# A nanobody against Immunity protein 8, one variant at a time

The nanobody covered a stretch of β-sheet and neighbouring loops on Immunity protein 8 from Paenibacillaceae, a surface that mixes hydrophobic side chains with polar and charged ones. All structures and effects on binding described here came from computation, not experiment.

Target sequence: MLVIKALTKIFEDWGDDIDDFYITYHVDISPKEINGASDLFSFELISPRRLERMVGQGDIIIGRGHIITGDFNEKKLEETLRHIINKCSDGDINKANHNLSKYFRWEMDE

Starting nanobody sequence: QVQLQESGGGLVQAGGSLRLSCAASGNSISNFVVGWYRQAPGKEREFVAGIGGDGTNYADSVKGRFTISRDNAKNTVYLQMNSLKPEDTAVYYCAAVDPRRQGFYWGQGTQVTVSS

Predicted complex (target, then binder):
Amino acid sequence: MLVIKALTKIFEDWGDDIDDFYITYHVDISPKEINGASDLFSFELISPRRLERMVGQGDIIIGRGHIITGDFNEKKLEETLRHIINKCSDGDINKANHNLSKYFRWEMDE
Amino acid sequence: QVQLQESGGGLVQAGGSLRLSCAASGNSISNFVVGWYRQAPGKEREFVAGIGGDGTNYADSVKGRFTISRDNAKNTVYLQMNSLKPEDTAVYYCAAVDPRRQGFYWGQGTQVTVSS
Repeated sequence: MLVIKALTKIFEDWGDDIDDFYITYHVDISPKEINGASDLFSFELISPRRLERMVGQGDIIIGRGHIITGDFNEKKLEETLRHIINKCSDGDINKANHNLSKYFRWEMDE
Repeated sequence: QVQLQESGGGLVQAGGSLRLSCAASGNSISNFVVGWYRQAPGKEREFVAGIGGDGTNYADSVKGRFTISRDNAKNTVYLQMNSLKPEDTAVYYCAAVDPRRQGFYWGQGTQVTVSS
């Protein structure tokens, strides 16, 4: 069973209002029984207001690795992450990491 | 593609300072989120510091002692490490993430050893 070993904000960018944010996270994921050998994934938490401004200024954002939410709520984020990670779980760690890479940017992406 | 090369590691006495560099080649990392991680023997990999755009973030264990910075003209990210302690001994790795174009890159690491 996969668990979160660490969830870290690498970078936070906040506008003037609480609904204007773009935060880069790293999440360390491994089977519960494994220590010292996690896989690192990266994702962004982005508000719709920030997303609209970025694409309106001509940015093209490839959607993998982005979680879009109207308000910053770290408890809801963690619940969502656990749900995704549980759905991606597999007895074969390589399959699990491949499943996770469909949602998050995996450190071993080729 | 981006290649990252760490440098600046070495042996230093407790209380001393080191500056680590993470030099990028192959493409600009000015728009990337760049972080430093460290790993000591027998321990889990630990986030140290991160930089993106104009903002930074630090692990609690290094706040006030370490400073991350970026020089876009040199395509390089730095980690200034002051007031070093024996527990800072580790291999230090830089990682760069391109959130818009799906890149995730690691350097090979540089050893930092702090003697008492």

Residues are numbered sequentially along each chain, without an antibody numbering scheme. At the start, the binder's V33 and F47 lay against target I10, and its framework residues Y37, R45 and W106 gathered around target L40. Its third binding loop, CDR3, reached from target S42 to the loop holding I62 and R64. This design was the first lead, and each variant was made from the current lead and compared with it.

## G52D and Q102I

Changing G52 to aspartate and Q102 to isoleucine lowered predicted affinity, so the lead stayed. G52, in CDR2, had grazed target F11. Q102, in CDR3, had hydrogen-bonded to target R64 and the backbone of I62, which an isoleucine side chain cannot do. The variant could not be placed reliably on the target, and either change may have been responsible.

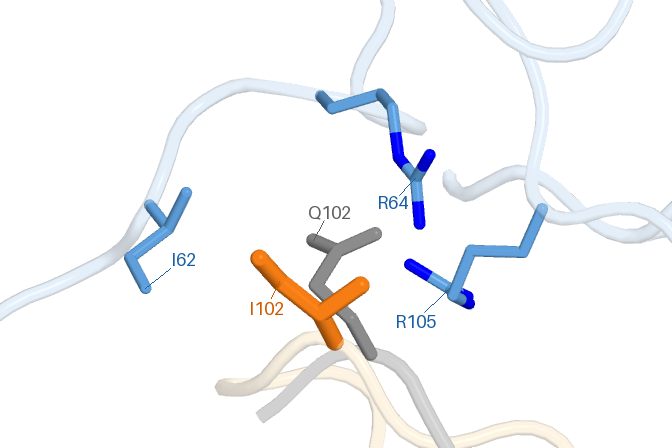
Q102I near target I62, R64 and R105, with the old side chain gray, the new one orange and target residues blue. Dashes in these pictures mark polar contacts in a single prediction; the text goes by what most predictions agree on, which may be fewer bonds.

## R100L and Q102N

The CDR3 pair R100L and Q102N was predicted to be harmless but brought no clear gain, and was dropped. L100 gave up a salt bridge to target D59, instead resting on I61 and forming a backbone hydrogen bond with I62. The shorter N102 hydrogen-bonded to target R105 in place of R64 and I62. Gains and losses may have cancelled.

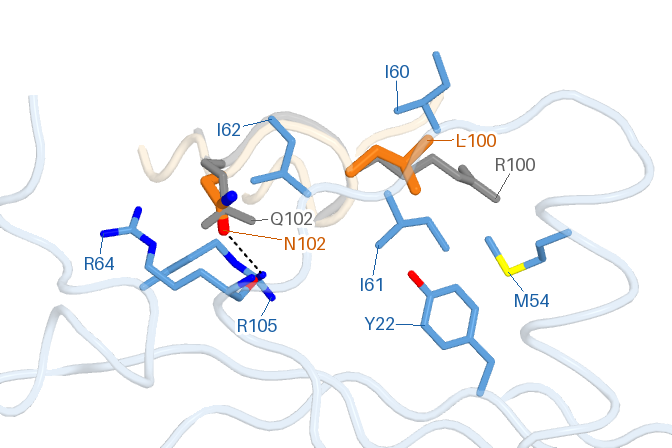
R100L and Q102N beside target I61, I62, R64 and R105.

## V97D and R100L

With V97D and R100L together, predicted affinity increased greatly, and this variant became the lead. V97 had simply rested against target S42. D97 hydrogen-bonded to that serine and formed a salt bridge with target R105, at the price of approaching the like-charged target E44. L100 lost the bridge to target D59 and only brushed its surroundings. The aspartate looked the likelier source of the gain, though the changes were not separated.

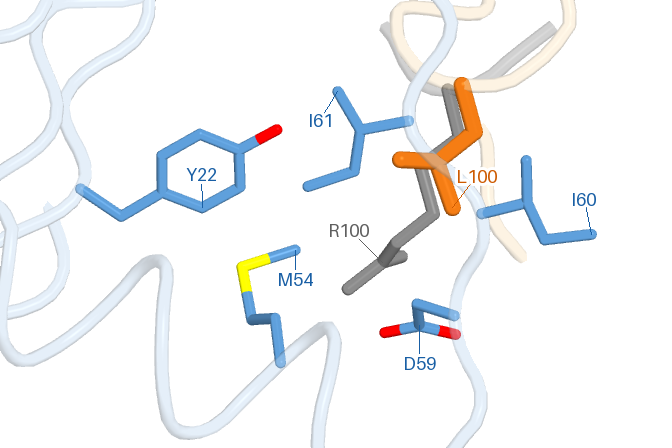
R100L among target Y22, M54, D59, I60 and I61.

## R101K

R101K left predicted affinity about the same and was not kept. This CDR3 arginine had only skimmed target I62, and lysine made no lasting contact, so there was apparently little to lose.

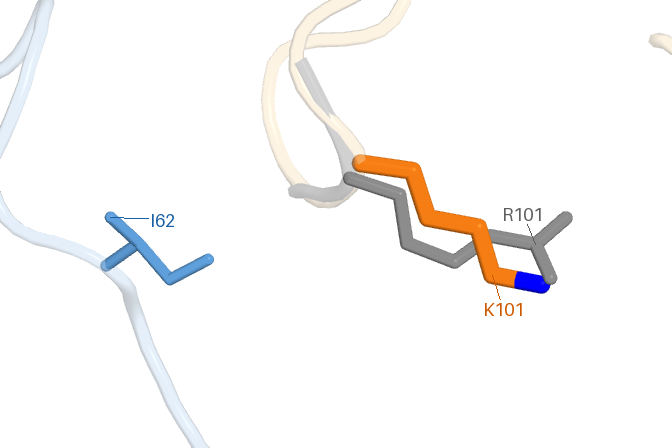
R101K near target I62.

## D97S

Predicted affinity was far lower with D97S, so D97 stayed. Serine only lightly touched target H26, S42 and R105, without the hydrogen bond or the salt bridge. Relieving the repulsion from target E44 evidently did not compensate, suggesting that this site rewards a negative charge within reach of R105.

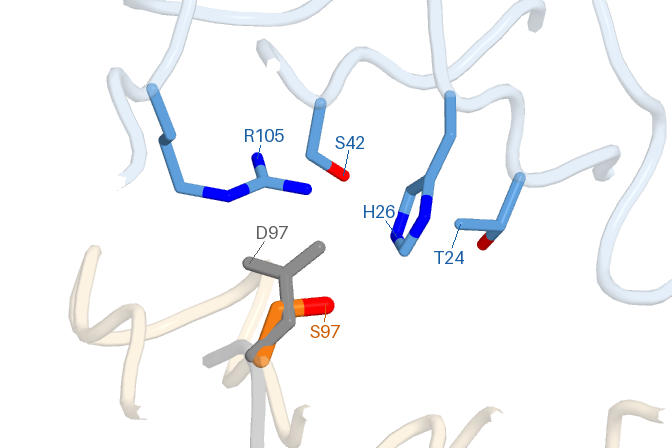
D97S with target T24, H26, S42 and R105.

## G53W

G53W was predicted to be helpful and joined the lead. This CDR2 glycine had scarcely reached target F11, whereas tryptophan lay against both F11 and Y22. Covering these aromatic side chains with a broad ring plausibly explained the gain. Elsewhere, binder L100 formed a backbone hydrogen bond with target I62, while binder D54 came near the like-charged target D13.

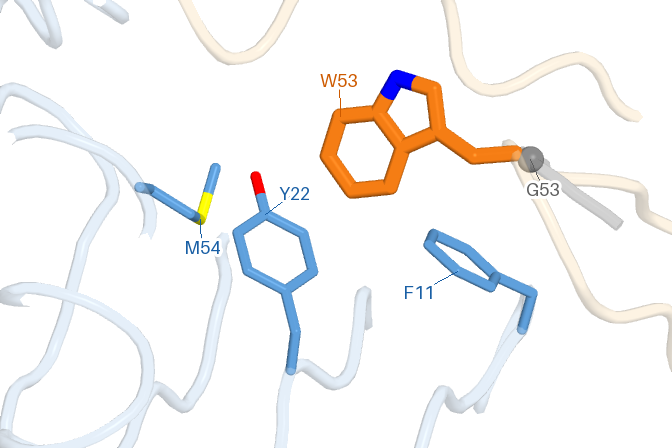
G53W beside target F11, Y22 and M54.

## G50M and Q102M

Introducing G50M and Q102M was predicted to be very harmful, and both were discarded. G50, in CDR2, had lightly touched target I10, and Q102 had hydrogen-bonded to target R64. No dependable bound arrangement emerged. Crowding at position 50 and lost polar contacts at 102 were both possible causes.

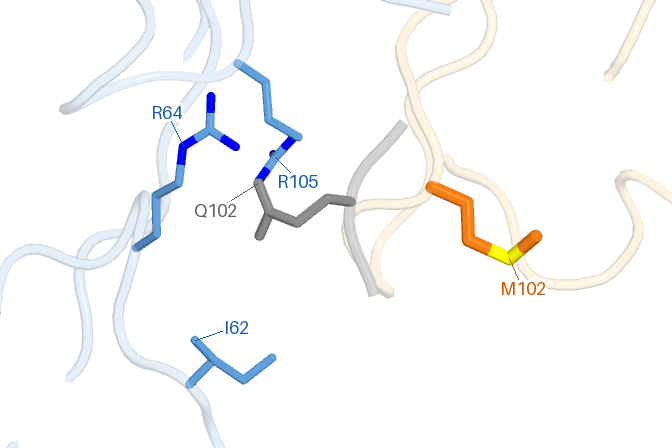
Q102M near target I62, R64 and R105.

## Q102S

On its own, Q102S decreased predicted affinity, and the lead kept glutamine. Q102 had lain along target I62, R64 and R105, bonding to the side chain and backbone of R64. Serine merely grazed the two arginines, and binder F104 lost contact with target W106. In this version of the loop, serine seemed too short to replace glutamine.

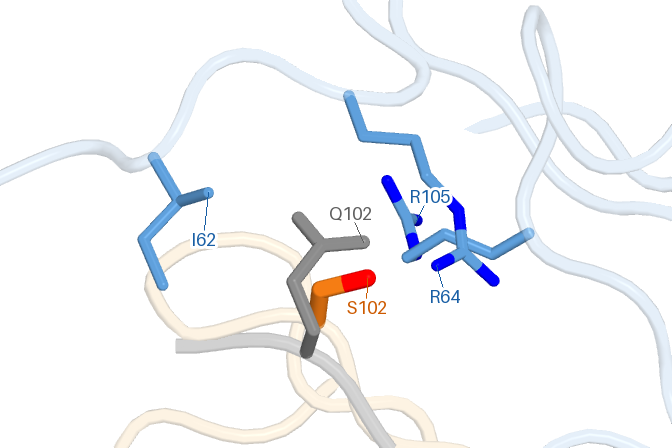
Q102S with target I62, R64 and R105.

## G52I

G52I made predicted affinity much lower and was set aside. Isoleucine sat more firmly against target F11 than glycine had, but binder V33 lost its own contact with F11, and the backbone bond between binder L100 and target I62 disappeared. The branched side chain may have shifted the nanobody, so that a local gain cost more elsewhere.

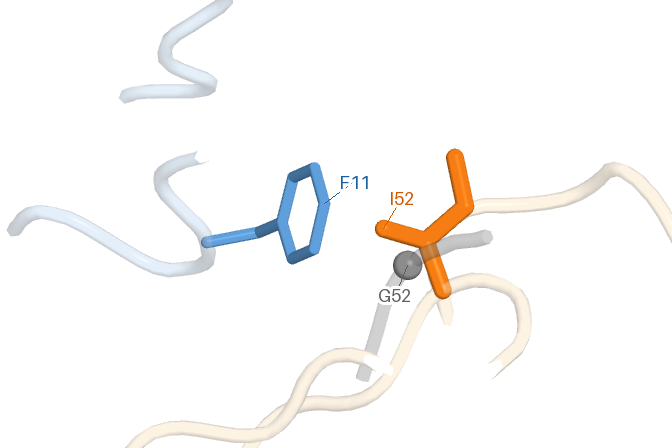
G52I next to target F11.

## G35S

Predicted affinity increased with G35S, which was carried forward. This CDR1 glycine had made no persistent contact, and serine came just within reach of target I10 and H26. Such light contacts did not clearly explain the gain, though serine may have filled a small gap.

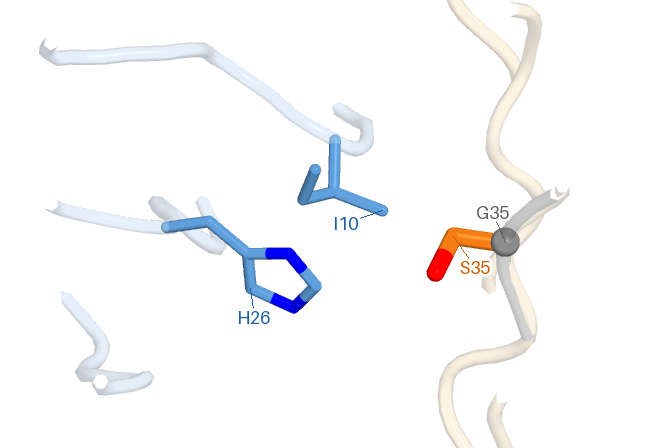
G35S near target I10 and H26.

## L100Y and Q102S

Combining L100Y with Q102S gave higher predicted affinity and a new lead. Tyrosine kept leucine's contact with target I61 and its backbone bond to I62, and extended to M54 and D59. S102 gave up glutamine's contacts with target I62 and R105, but this time hydrogen-bonded to R64, partly through its own backbone. Elsewhere, binder W53 and D97 gained hydrogen bonds to target D13 and H26 respectively, and binder P99 met target Y22.

Since Q102S alone had been predicted to be harmful, tyrosine may have supplied the gain or reseated the loop to suit serine. L100Y was not tried alone.

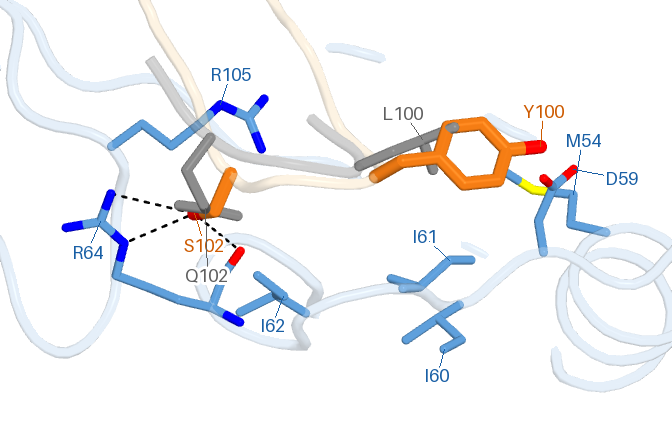
L100Y and Q102S along target M54, D59, I61, I62 and R64.

## G55I and F104A

Predicted affinity decreased sharply with G55I and F104A, and neither was kept. In CDR2, I55 turned a glancing contact with target F11 into fuller contact with F11 and D13. In CDR3, F104 had spanned target H26, L40, S42, R105 and E107, but alanine reached only R105. Losing the ring was the likelier cause, although I55 could have contributed.

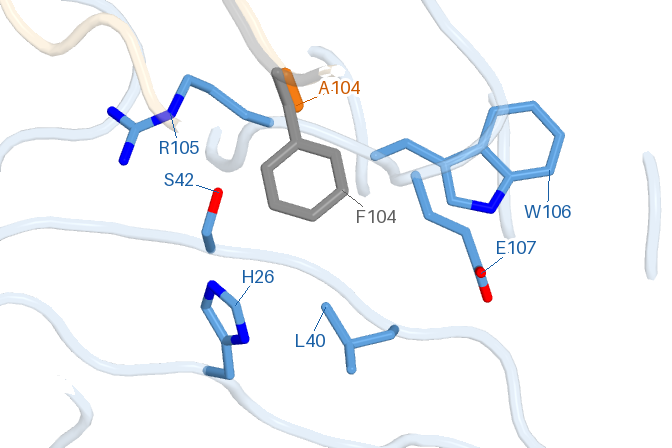
F104A amid target H26, L40, S42, R105 and E107.

## P99I

P99I was predicted to be roughly neutral, so proline remained. Both side chains at this CDR3 position lay against target Y22, and isoleucine also reached target E44. A hydrocarbon beside a carboxylate probably had little to add.

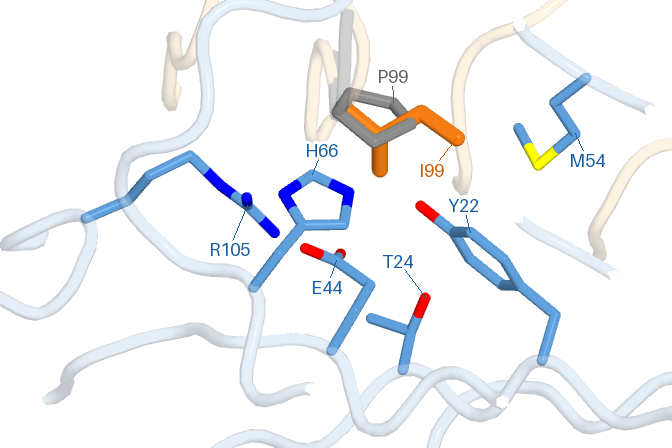
P99I near target Y22, T24 and E44.

## I51A and Y100H

The variant carrying I51A and Y100H had lower predicted affinity and was dropped. At CDR2 position 51, both residues only skimmed target I10 and F11. H100 still met target M54 and I61 but lost the D59 contact and the backbone bond to I62. The W53, D97 and P99 contacts that the binder had gained alongside tyrosine also vanished. This suggested that Y100 helped seat the binder, though I51A could have disturbed the nanobody internally.

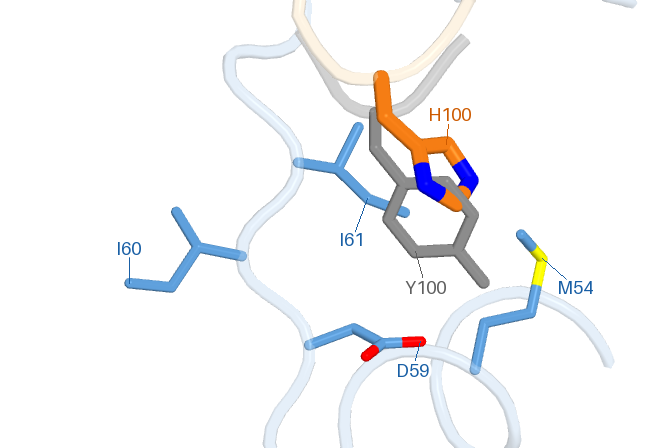
Y100H beside target M54, D59, I60 and I61.

## N57Q

Predicted affinity was essentially unchanged by N57Q, and asparagine was retained. N57, in CDR2, had hydrogen-bonded to the backbone of target K9. The longer glutamine bonded to target E12 instead and leaned on I10, apparently an even exchange.

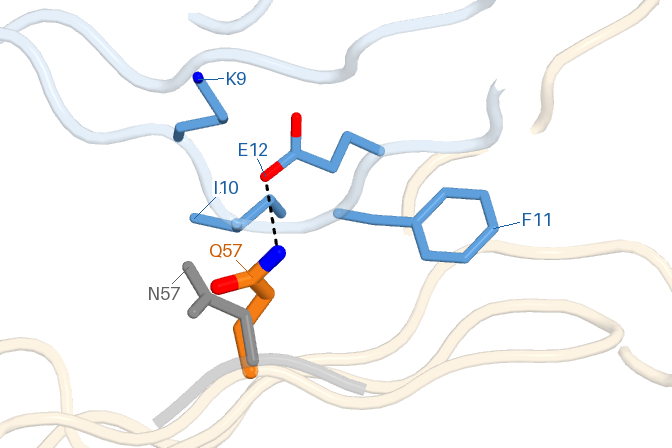
N57Q with target K9, I10, F11 and E12.

## W53R and F104N

Together, W53R and F104N were predicted to be strongly harmful, leaving the lead as it was. R53 only brushed target F11, giving up tryptophan's contacts with Y22 and D13. N104 no longer reached target H26 or L40 and sat loosely near S42, R105 and E107. Both changes removed a well-seated aromatic ring, so the loss could not be assigned to either alone.

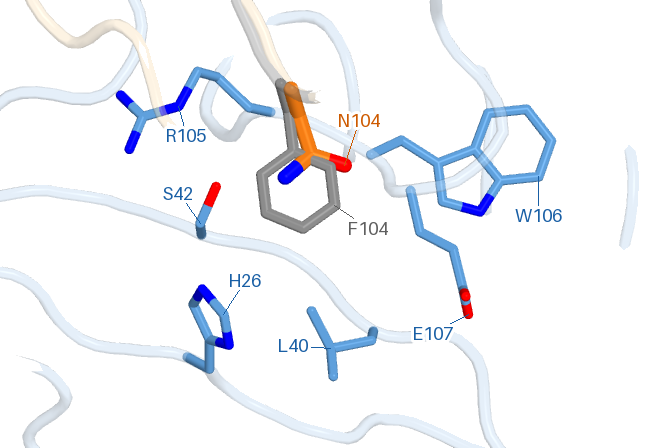
F104N among target H26, L40, S42, R105 and E107.

## The final design

The best design overall carried G35S, G53W, V97D, R100Y and Q102S. Its predicted affinity was far higher than that of the starting nanobody, and its interface was modelled with confidence.

Final nanobody sequence: QVQLQESGGGLVQAGGSLRLSCAASGNSISNFVVSWYRQAPGKEREFVAGIGWDGTNYADSVKGRFTISRDNAKNTVYLQMNSLKPEDTAVYYCAADDPYRSGFYWGQGTQVTVSS

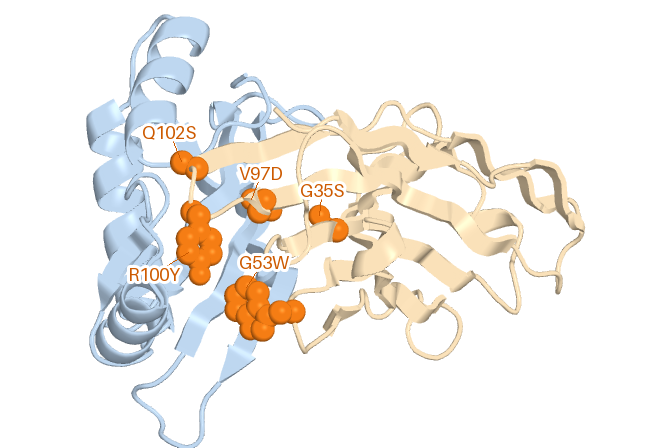
The whole final complex, with the target pale blue, the binder pale orange and side chains that differ from the start as orange spheres.

## What this target wants from a binder

The predictions favored an aspartate at binder position 97, pairing with target R105 and S42, and a tryptophan at 53, covering target F11 and Y22. Serine was preferred to glycine at 35. With less certainty, because they were only changed in pairs, they favored tyrosine at 100, against target M54 and I61, and phenylalanine at 104, across target H26, L40 and R105.

Position 102 appeared to suit a polar residue that could hydrogen-bond to target R64 or R105, with serine faring well only alongside Y100. Binder V33, Y37, E44, R45, F47 and W106 contacted the target at both start and finish, but were never varied. Positions 57, 99 and 101 tolerated the similar residues tried there.

The predictions argued against removing the charge at 97 or putting a bulky residue at 52. More tentatively, they disfavored methionine at 50, hydrophobic residues at 102, and giving up the large aromatic side chains at 53, 100 and 104.